# Mutating a minibinder against a bAvd-like protein

The binder covers a loop and the adjoining helix near the N-terminus of its target, a bacterial bAvd-like domain-containing protein, along with one face of the C-terminal helix. This surface mixes aromatic and charged side chains.

Target sequence: MKNFLSTPPPEGFEAPLIHVFCDFYKKIYFISQKIPKRDRFGIFAKIENICLEIINLIIAASLEIKINKFPILTSARIKIETLKRLIRITYELNVIERKKYLNLESDLQEISKMTNGWIKYLK

Starting binder, 69 residues in three helices: SPERTIERIVRILREIAERNGFSPEKTREMIEEFLAKASAAIEESDAPDDELKEELYAIYYAVPSKFLQ

This is the structural model for those sequences.
């Protein structure tokens, strides 16, 4: 749990999801530095932007009242699915190696289950 | 596997307890409540592992709210 925004950080049980996802983003950031410029400013730039959007949505969901959390988390879920597809594409294009791909895919599966669990809890 | 997910959630709950200054007794109560609900969910369900994993995280979100003010 840590403060990367000027607003107070989310509290309690939401913090692990934010923490896990920020760790995933850090992996993306460091991989991006080691790939060719075409891919860094192409597909990886899109991946990084989507990661930042998801972080924003998770924090927004943490701060909102219960009724408003559901649509925000649904938006995050959709963007997580987009990330899964884009990461798979980077592997299919040989931008990242198989070991990196499997590690990132495993992270996204866990993030997806945590997010879906939160959505299920709210219903 | 659901068992690995349970182990991960217990580690998360211990971290939450530590960060919030829970007594050892409060920490144990929180983890035991999660484990009881998790065990019941596994016993009741023939669901695929993915659905069961989502249910375990839903239980996780429900349990700490009782212990976090």
């Amino acid at each position: 749990m840590k403060n990367f925004l000027s607003t107070p950080p989310p509290e309690g049980f939401e913090a692990p999801l934010i923490h896990v996802f920020c760790d995933f983003y850090k992996k993306i950031y460091f991989i991006s530095q080691k790939i060719p410029k075409r891919d860094r400013f192409g597909i990886f730039a899109k991946i990084e932007n989507i990661c930042l959007e998801i972080i924003n949505l998770i924090i927004a969901a943490s701060l909102e009242i219960k009724i408003n959390k559901f649509p925000i988390l649904t938006s995050a879920r959709i963007k997580i699915e987009t990330l899964k597809r884009l990461i798979r594409i980077t592997y299919e294009l040989n931008v990242i190696e198989r070991k990196k791909y499997l590690n990132l895919e495993s992270d996204l599966q866990e993030i997806s289950k945590m997010t879906n669990g939160w959505i299920k809890y709210l219903k | 596997s659901p068992e690995r997910t349970i182990e991960r959630i217990v580690r998360i709950l211990r971290e939450i307890a530590e960060r919030n200054g829970f007594s050892p007794e409060k920490t144990r109560e929180m983890i035991e409540e999660f484990l009881a609900k998790a065990s019941a969910a596994i016993e009741e369900s023939d669901a695929p592992d993915d659905e069961l994993k989502e249910e375990l995280y839903a239980i996780y979100y429900a349990v700490p709210s009782k212990f976090l003010q």

All structures and effects on binding are computed, with no experiment behind them. Each variant mutates the current lead, initially the starting binder, and is compared with it.

## A62G and S65D

Binder Ala62 rests against target Tyr121, while Ser65 grazes target Phe13 and Tyr121. With both mutations, binding is expected to increase, and the variant becomes the current lead. Gly62 loosens its contact, but Asp65 hydrogen-bonds to target Tyr121, a plausible source of the gain.

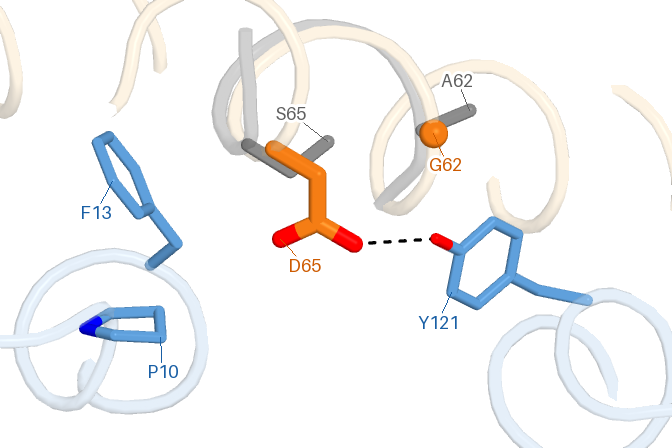
S65D and A62G near target Pro10, Phe13 and Tyr121, with old side chains gray, new ones orange and target residues blue. The close-ups each come from a single predicted structure, whose polar contacts are dashed; the text goes by what most predictions agree on, which may be fewer bonds.

## I12V and R19Q

Binder Ile12 lies against target Pro16, and Arg19 brushes target His19. Introducing these mutations brings a steep decline in predicted binding. Val12 keeps the proline contact, Gln19 has no stable partner, and the pose shifts. The shorter side chains may brace helix 1 less well.

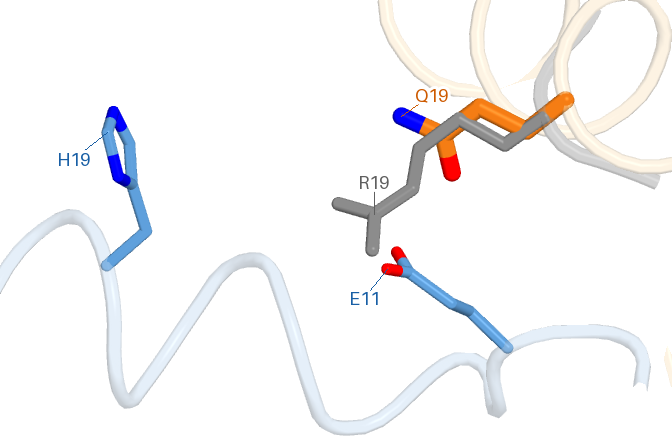
R19Q beside target Glu11 and His19.

## R19Y and Y61M

Binder Arg19 skims target His19; Tyr61 sits against target Gly117, Trp118 and Tyr121 and hydrogen-bonds to the Met114 backbone. Modelled binding is greatly diminished, and the binder cannot be placed reliably. Methionine lacks both the ring and the hydroxyl, which may explain this.

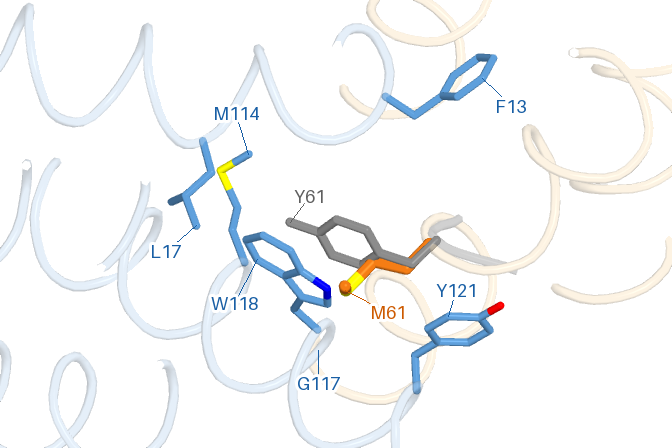
Y61M, overlaid on the earlier pose, among target Phe13, Met114, Trp118 and Tyr121.

## I16V and P64I

Binder Ile16 and Pro64 both contact target Phe13. For this variant, binding is expected to fall sharply. No dependable pose emerges, so contacts offer no explanation, although replacing proline could loosen the loop after helix 3.

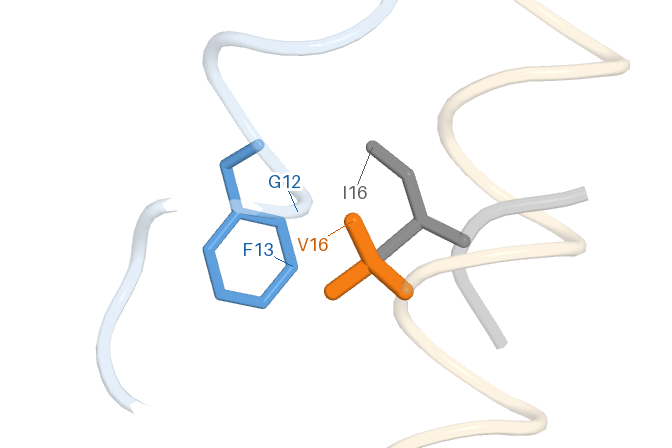
I16V, overlaid on the earlier pose, near target Gly12 and Phe13.

## A58T and Y61L

Binder Ala58 fits against target Gly117, Lys120 and Tyr121, beside the site Tyr61 occupies. The substitutions produce a large predicted loss of binding, with no trustworthy pose. Branched threonine may crowd the target helix, and leucine cannot reproduce tyrosine's hydrogen bond.

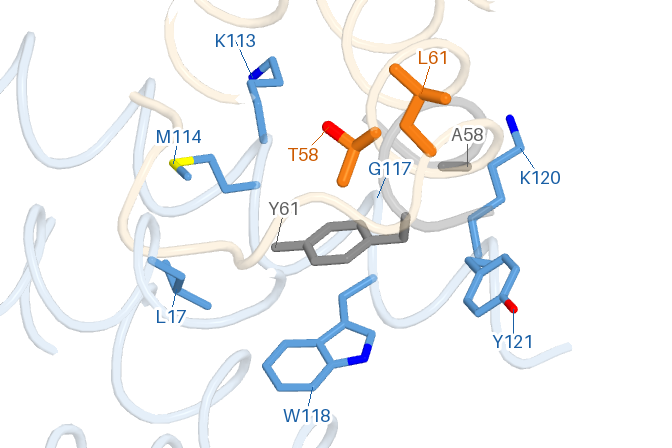
Y61L and A58T, overlaid on the earlier pose, facing target Gly117, Trp118, Lys120 and Tyr121.

## D50E and E55L

Binder Asp50 and Glu55 form salt bridges with target Lys113 and Lys120, respectively. Predicted binding is much weakened, and the placement is uncertain. Leucine removes one charge and glutamate lengthens the other's reach, possibly upsetting both pairings.

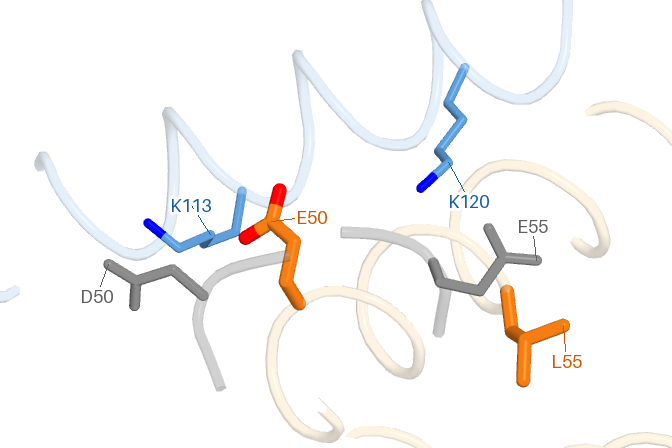
D50E and E55L, overlaid on the earlier pose, near target Lys113 and Lys120.

## E54Y and P64Y

Binder Glu54 contacts target Lys113 and hydrogen-bonds to Asn116, while Pro64 touches target Phe13. With tyrosine at both positions, binding is expected to drop steeply. The complex cannot be modelled with confidence; a bulky, neutral ring probably suits the lysine-rich patch less well than a carboxylate.

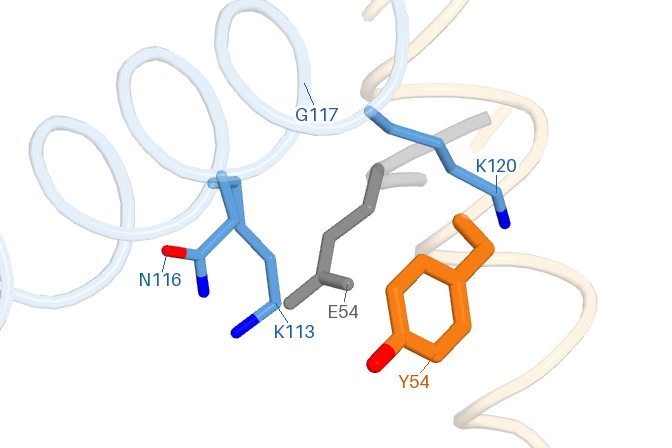
E54Y, overlaid on the earlier pose, near target Lys113, Asn116 and Lys120.

## E7R, P64A and D65P

Binder Glu7 has no lasting target contact, Pro64 meets target Phe13, and Asp65 hydrogen-bonds to target Tyr121. The mutations bring a major decline in computed binding. Arg7 and Ala64 make no stable contact, and the hydrogen bond disappears. Pro65 reaches target Phe13, but binder Ile16 loses it, suggesting poorer packing around that ring.

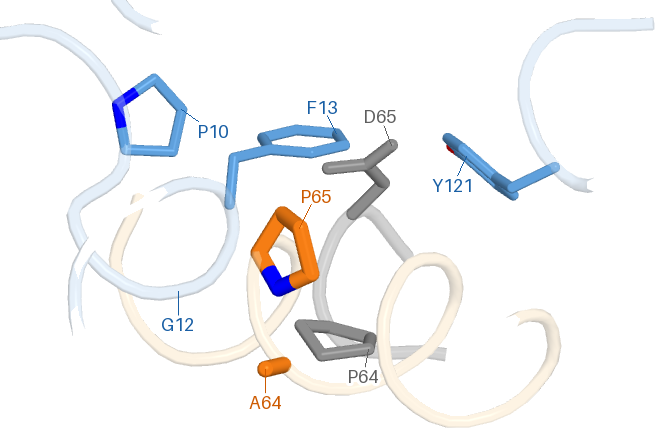
D65P and P64A near target Phe13 and Tyr121.

## P24A and K53E

Binder Pro24 is clear of the target, whereas Lys53 lies against the like-charged target Lys113. Predicted binding is enhanced, making this variant the current lead. Ala24 stays off the interface, while Glu53 forms a salt bridge with target Lys113, which likely outweighs its closeness to target Glu110. Binder Leu13 and Met30 gain contact with target Phe13, and Asp65 loses its hydrogen bond.

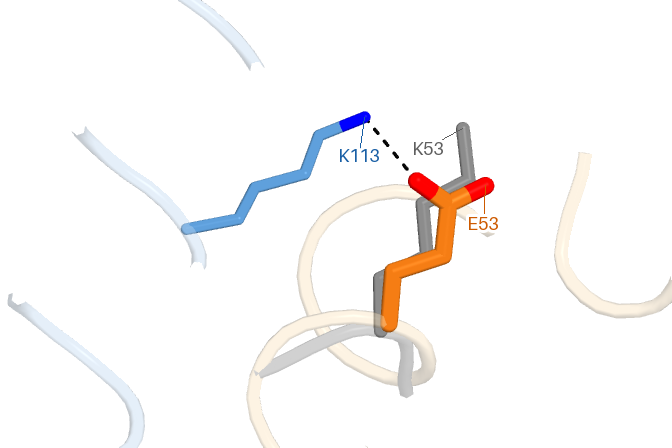
K53E beside target Lys113.

## R8N, I16V and Y60M

Binder Arg8 forms a salt bridge with target Glu110, and Ile16 touches target Phe13 and Pro16. Tyr60 rests on target Phe13 and hydrogen-bonds to its backbone. Together, the mutations are expected to decrease binding. Asn8 hydrogen-bonds to target Glu110, Val16 meets target Phe13 and His19, and Met60 moves to target Pro16. Losing the Tyr60 hydrogen bond and the salt bridges from Arg8 and from binder Arg19 to target Glu11 may account for the decline.

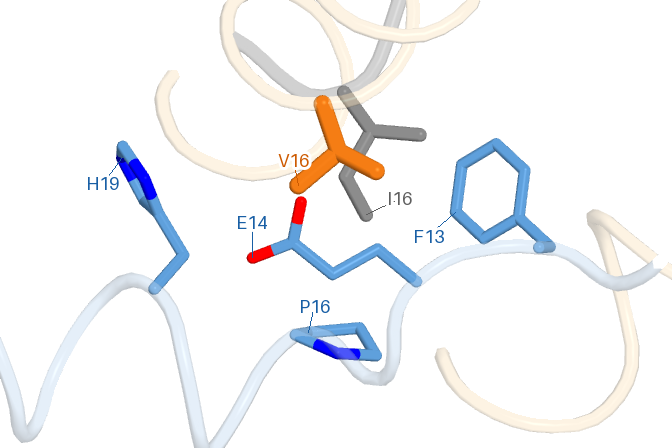
I16V, with the old binder overlaid on the new pose, near target Phe13, Pro16 and His19.

## E54G and Y61D

Binder Glu54 now bonds with target Asn116 and Lys120, and Tyr61 lies among target Phe13, Trp118 and Tyr121. These replacements cause a severe drop in predicted binding and leave no credible pose. Glycine gives up the polar bonds and may destabilize the helix, while aspartate would put charge in a largely nonpolar site.

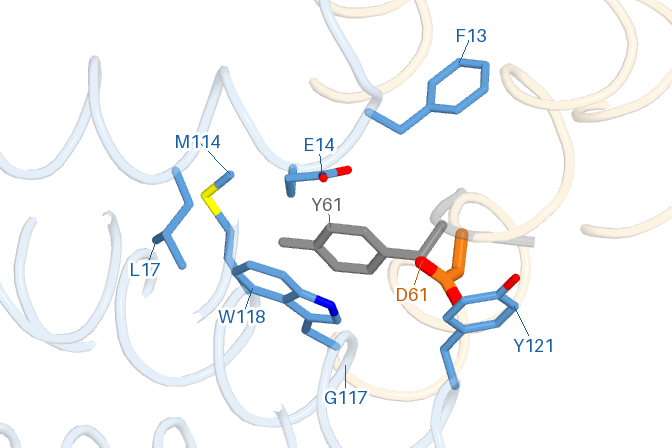
Y61D, overlaid on the earlier pose, among target Phe13, Glu14, Trp118 and Tyr121.

## E53R, Y60W and Y61L

Binder Glu53 pairs with target Lys113, while Tyr60 and Tyr61 hydrogen-bond to the backbones of target Phe13 and Met114, respectively. Modelled binding is heavily reduced, and the pose is unresolved. Arginine restores a positive charge beside the lysine and both hydroxyls are lost, so several causes are plausible.

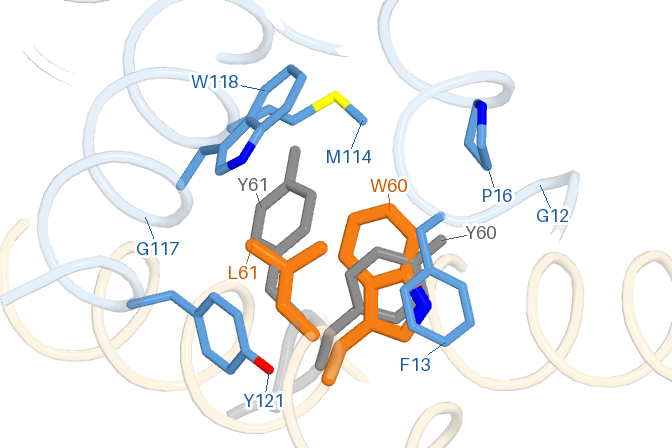
Y61L and Y60W near target Phe13, Pro16, Met114 and Trp118.

## E55M and Y61W

Binder Glu55 only grazes target Lys120 in the current lead, and Tyr61 occupies its aromatic site. Binding is expected to stay about level, and the lead is unchanged. Met55 likewise grazes the lysine. Trp61 retains tyrosine's contacts, including the bond to the target Met114 backbone, and adds target Leu17. An aromatic hydrogen-bond donor therefore appears to be what this site needs.

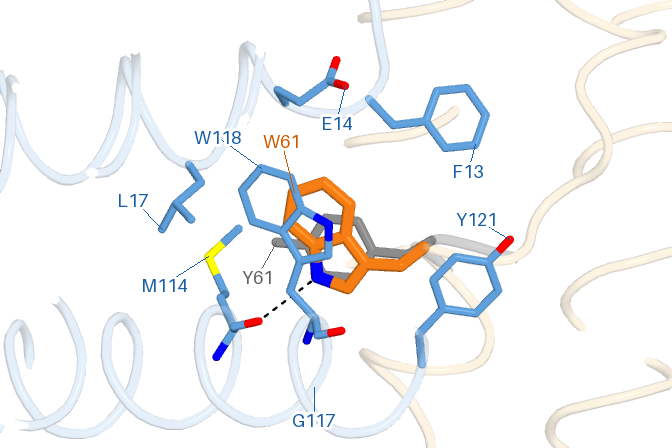
Y61W among target Phe13, Leu17, Met114, Trp118 and Tyr121.

## I6V, I16V and A41L

Binder Ile6 and Ala41 make no persistent target contact; Ile16 touches target Phe13 and Pro16. The mutations improve predicted binding, and the variant becomes the current lead. Val16 keeps both contacts, Val6 and Leu41 remain off the interface, and binder Asp50 packs less closely with target Lys113. Contacts do not explain the gain, which might arise within the binder. Valine at 16 is evidently tolerable, so the earlier losses may stem from its companion mutations.

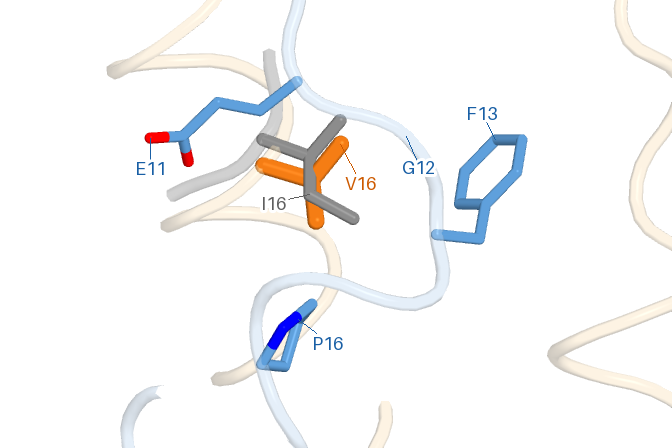
I16V near target Phe13 and Pro16.

## L13Q, V16L and R19M

Binder Leu13 brushes target Phe13, Val16 contacts target Phe13 and Pro16, and Arg19 bonds with target Glu11 and His19. Predicted binding is diminished. Gln13 loses contact, Leu16 trades target Pro16 for Glu11, and Met19 touches both of arginine's partners without bonding to them. The missing salt bridge and hydrogen bond are likely contributors.

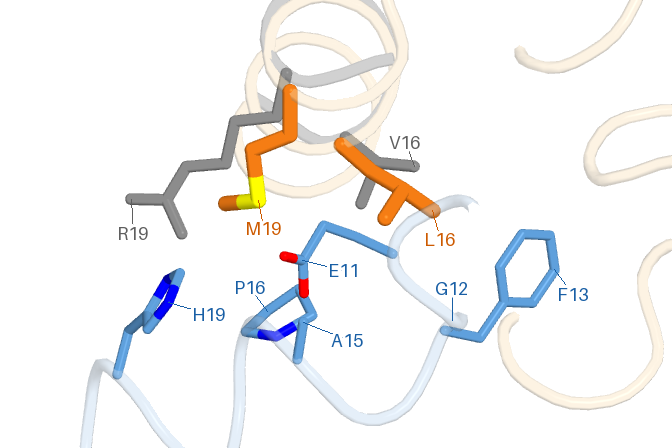
V16L and R19M near target Glu11, Phe13, Pro16 and His19.

## E32A and Y60M

Binder Glu32 has no regular target partner, while Tyr60 holds target Phe13 through packing and a backbone hydrogen bond. In this variant, binding is expected to decrease greatly. Ala32 makes no contact, and Met60 again turns to target Pro16. Binder Arg19 and Asn20 lose their bonds to target Glu11, although Pro64 and Asp65 regain contacts. Tyr60 probably helps hold the target loop against the binder.

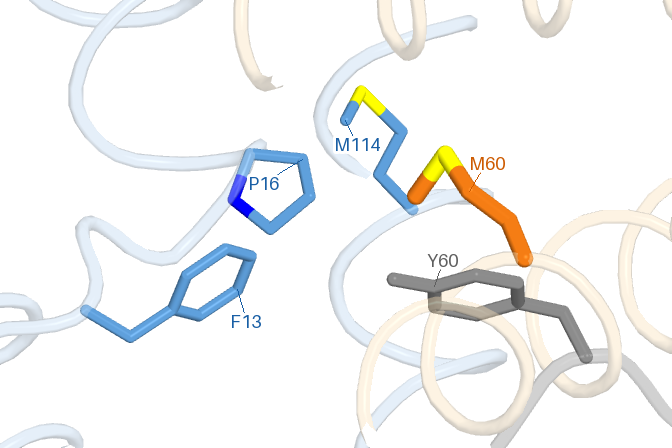
Y60M near target Phe13, Pro16 and Met114.

## I12E and E51A

Binder Ile12 sits on target Pro16, and Glu51 skims target Lys120. The pair brings a large decline in computed binding. Ala51 still skims the lysine, but Glu12 only grazes target Pro16 and Val20. Binder Val16, Arg19 and Asn20 also lose contacts, suggesting that a charge on this nonpolar patch unseats helix 1.

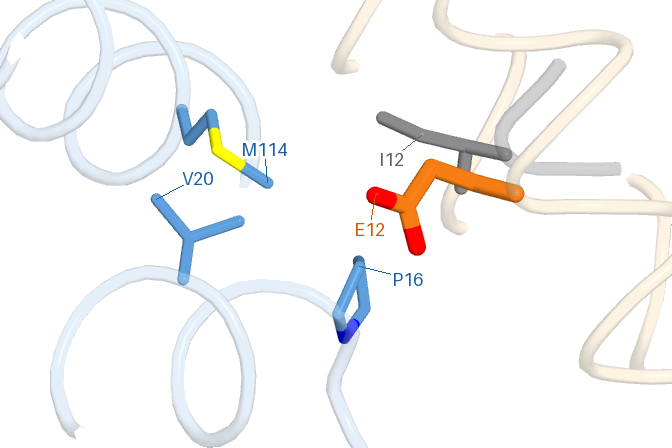
I12E near target Pro16, Val20 and Met114.

## R8M, E51D and E54R

Binder Arg8 pairs with target Glu110, Glu51 brushes target Lys120, and Glu54 bonds with target Asn116 and Lys120. Predicted binding is strongly reduced. Met8 and Arg54 still touch these partners but form no polar bonds, Asp51 loses contact, and binder Asp50 loses its salt bridge to target Lys113. Poorer charge complementarity is the likely cause.

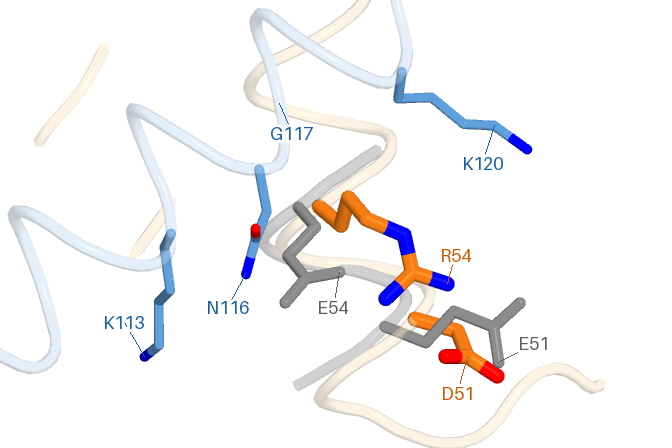
E54R and E51D near target Lys113, Asn116 and Lys120.

## Final design

The best design carries I6V, I16V, P24A, A41L, K53E, A62G and S65D. It has a confidently modelled interface and is predicted to bind far better than the starting binder.

Final sequence: SPERTVERIVRILREVAERNGFSAEKTREMIEEFLAKASALIEESDAPDDELEEELYAIYYGVPDKFLQ

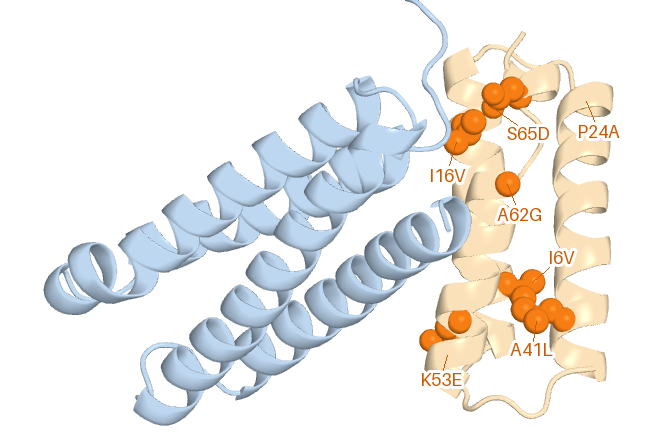
The final complex, with the target pale blue, the binder pale orange and side chains that differ from the start as orange spheres.

## What the target wants

Because every variant combines mutations, individual preferences remain inferences. The predictions favor an aromatic core on helix 3: Tyr60 against target Phe13, and tyrosine or tryptophan at 61 against target Gly117, Trp118 and Tyr121, each donating a hydrogen bond to the target backbone. Small Ala58 fits alongside, and Tyr57, never varied, hydrogen-bonds to target Glu110.

Around this core, they favor acidic binder residues at 50, 53 and 54 facing target Lys113 and Lys120, and arginines at 8 and 19 facing target Glu110 and Glu11. Nonpolar Ile12 and Val16 cover target Pro16. The predictions argue against nonaromatic residues at 60 or 61, charge at 12, positive charge beside the target lysines, and replacing Pro64 or either arginine.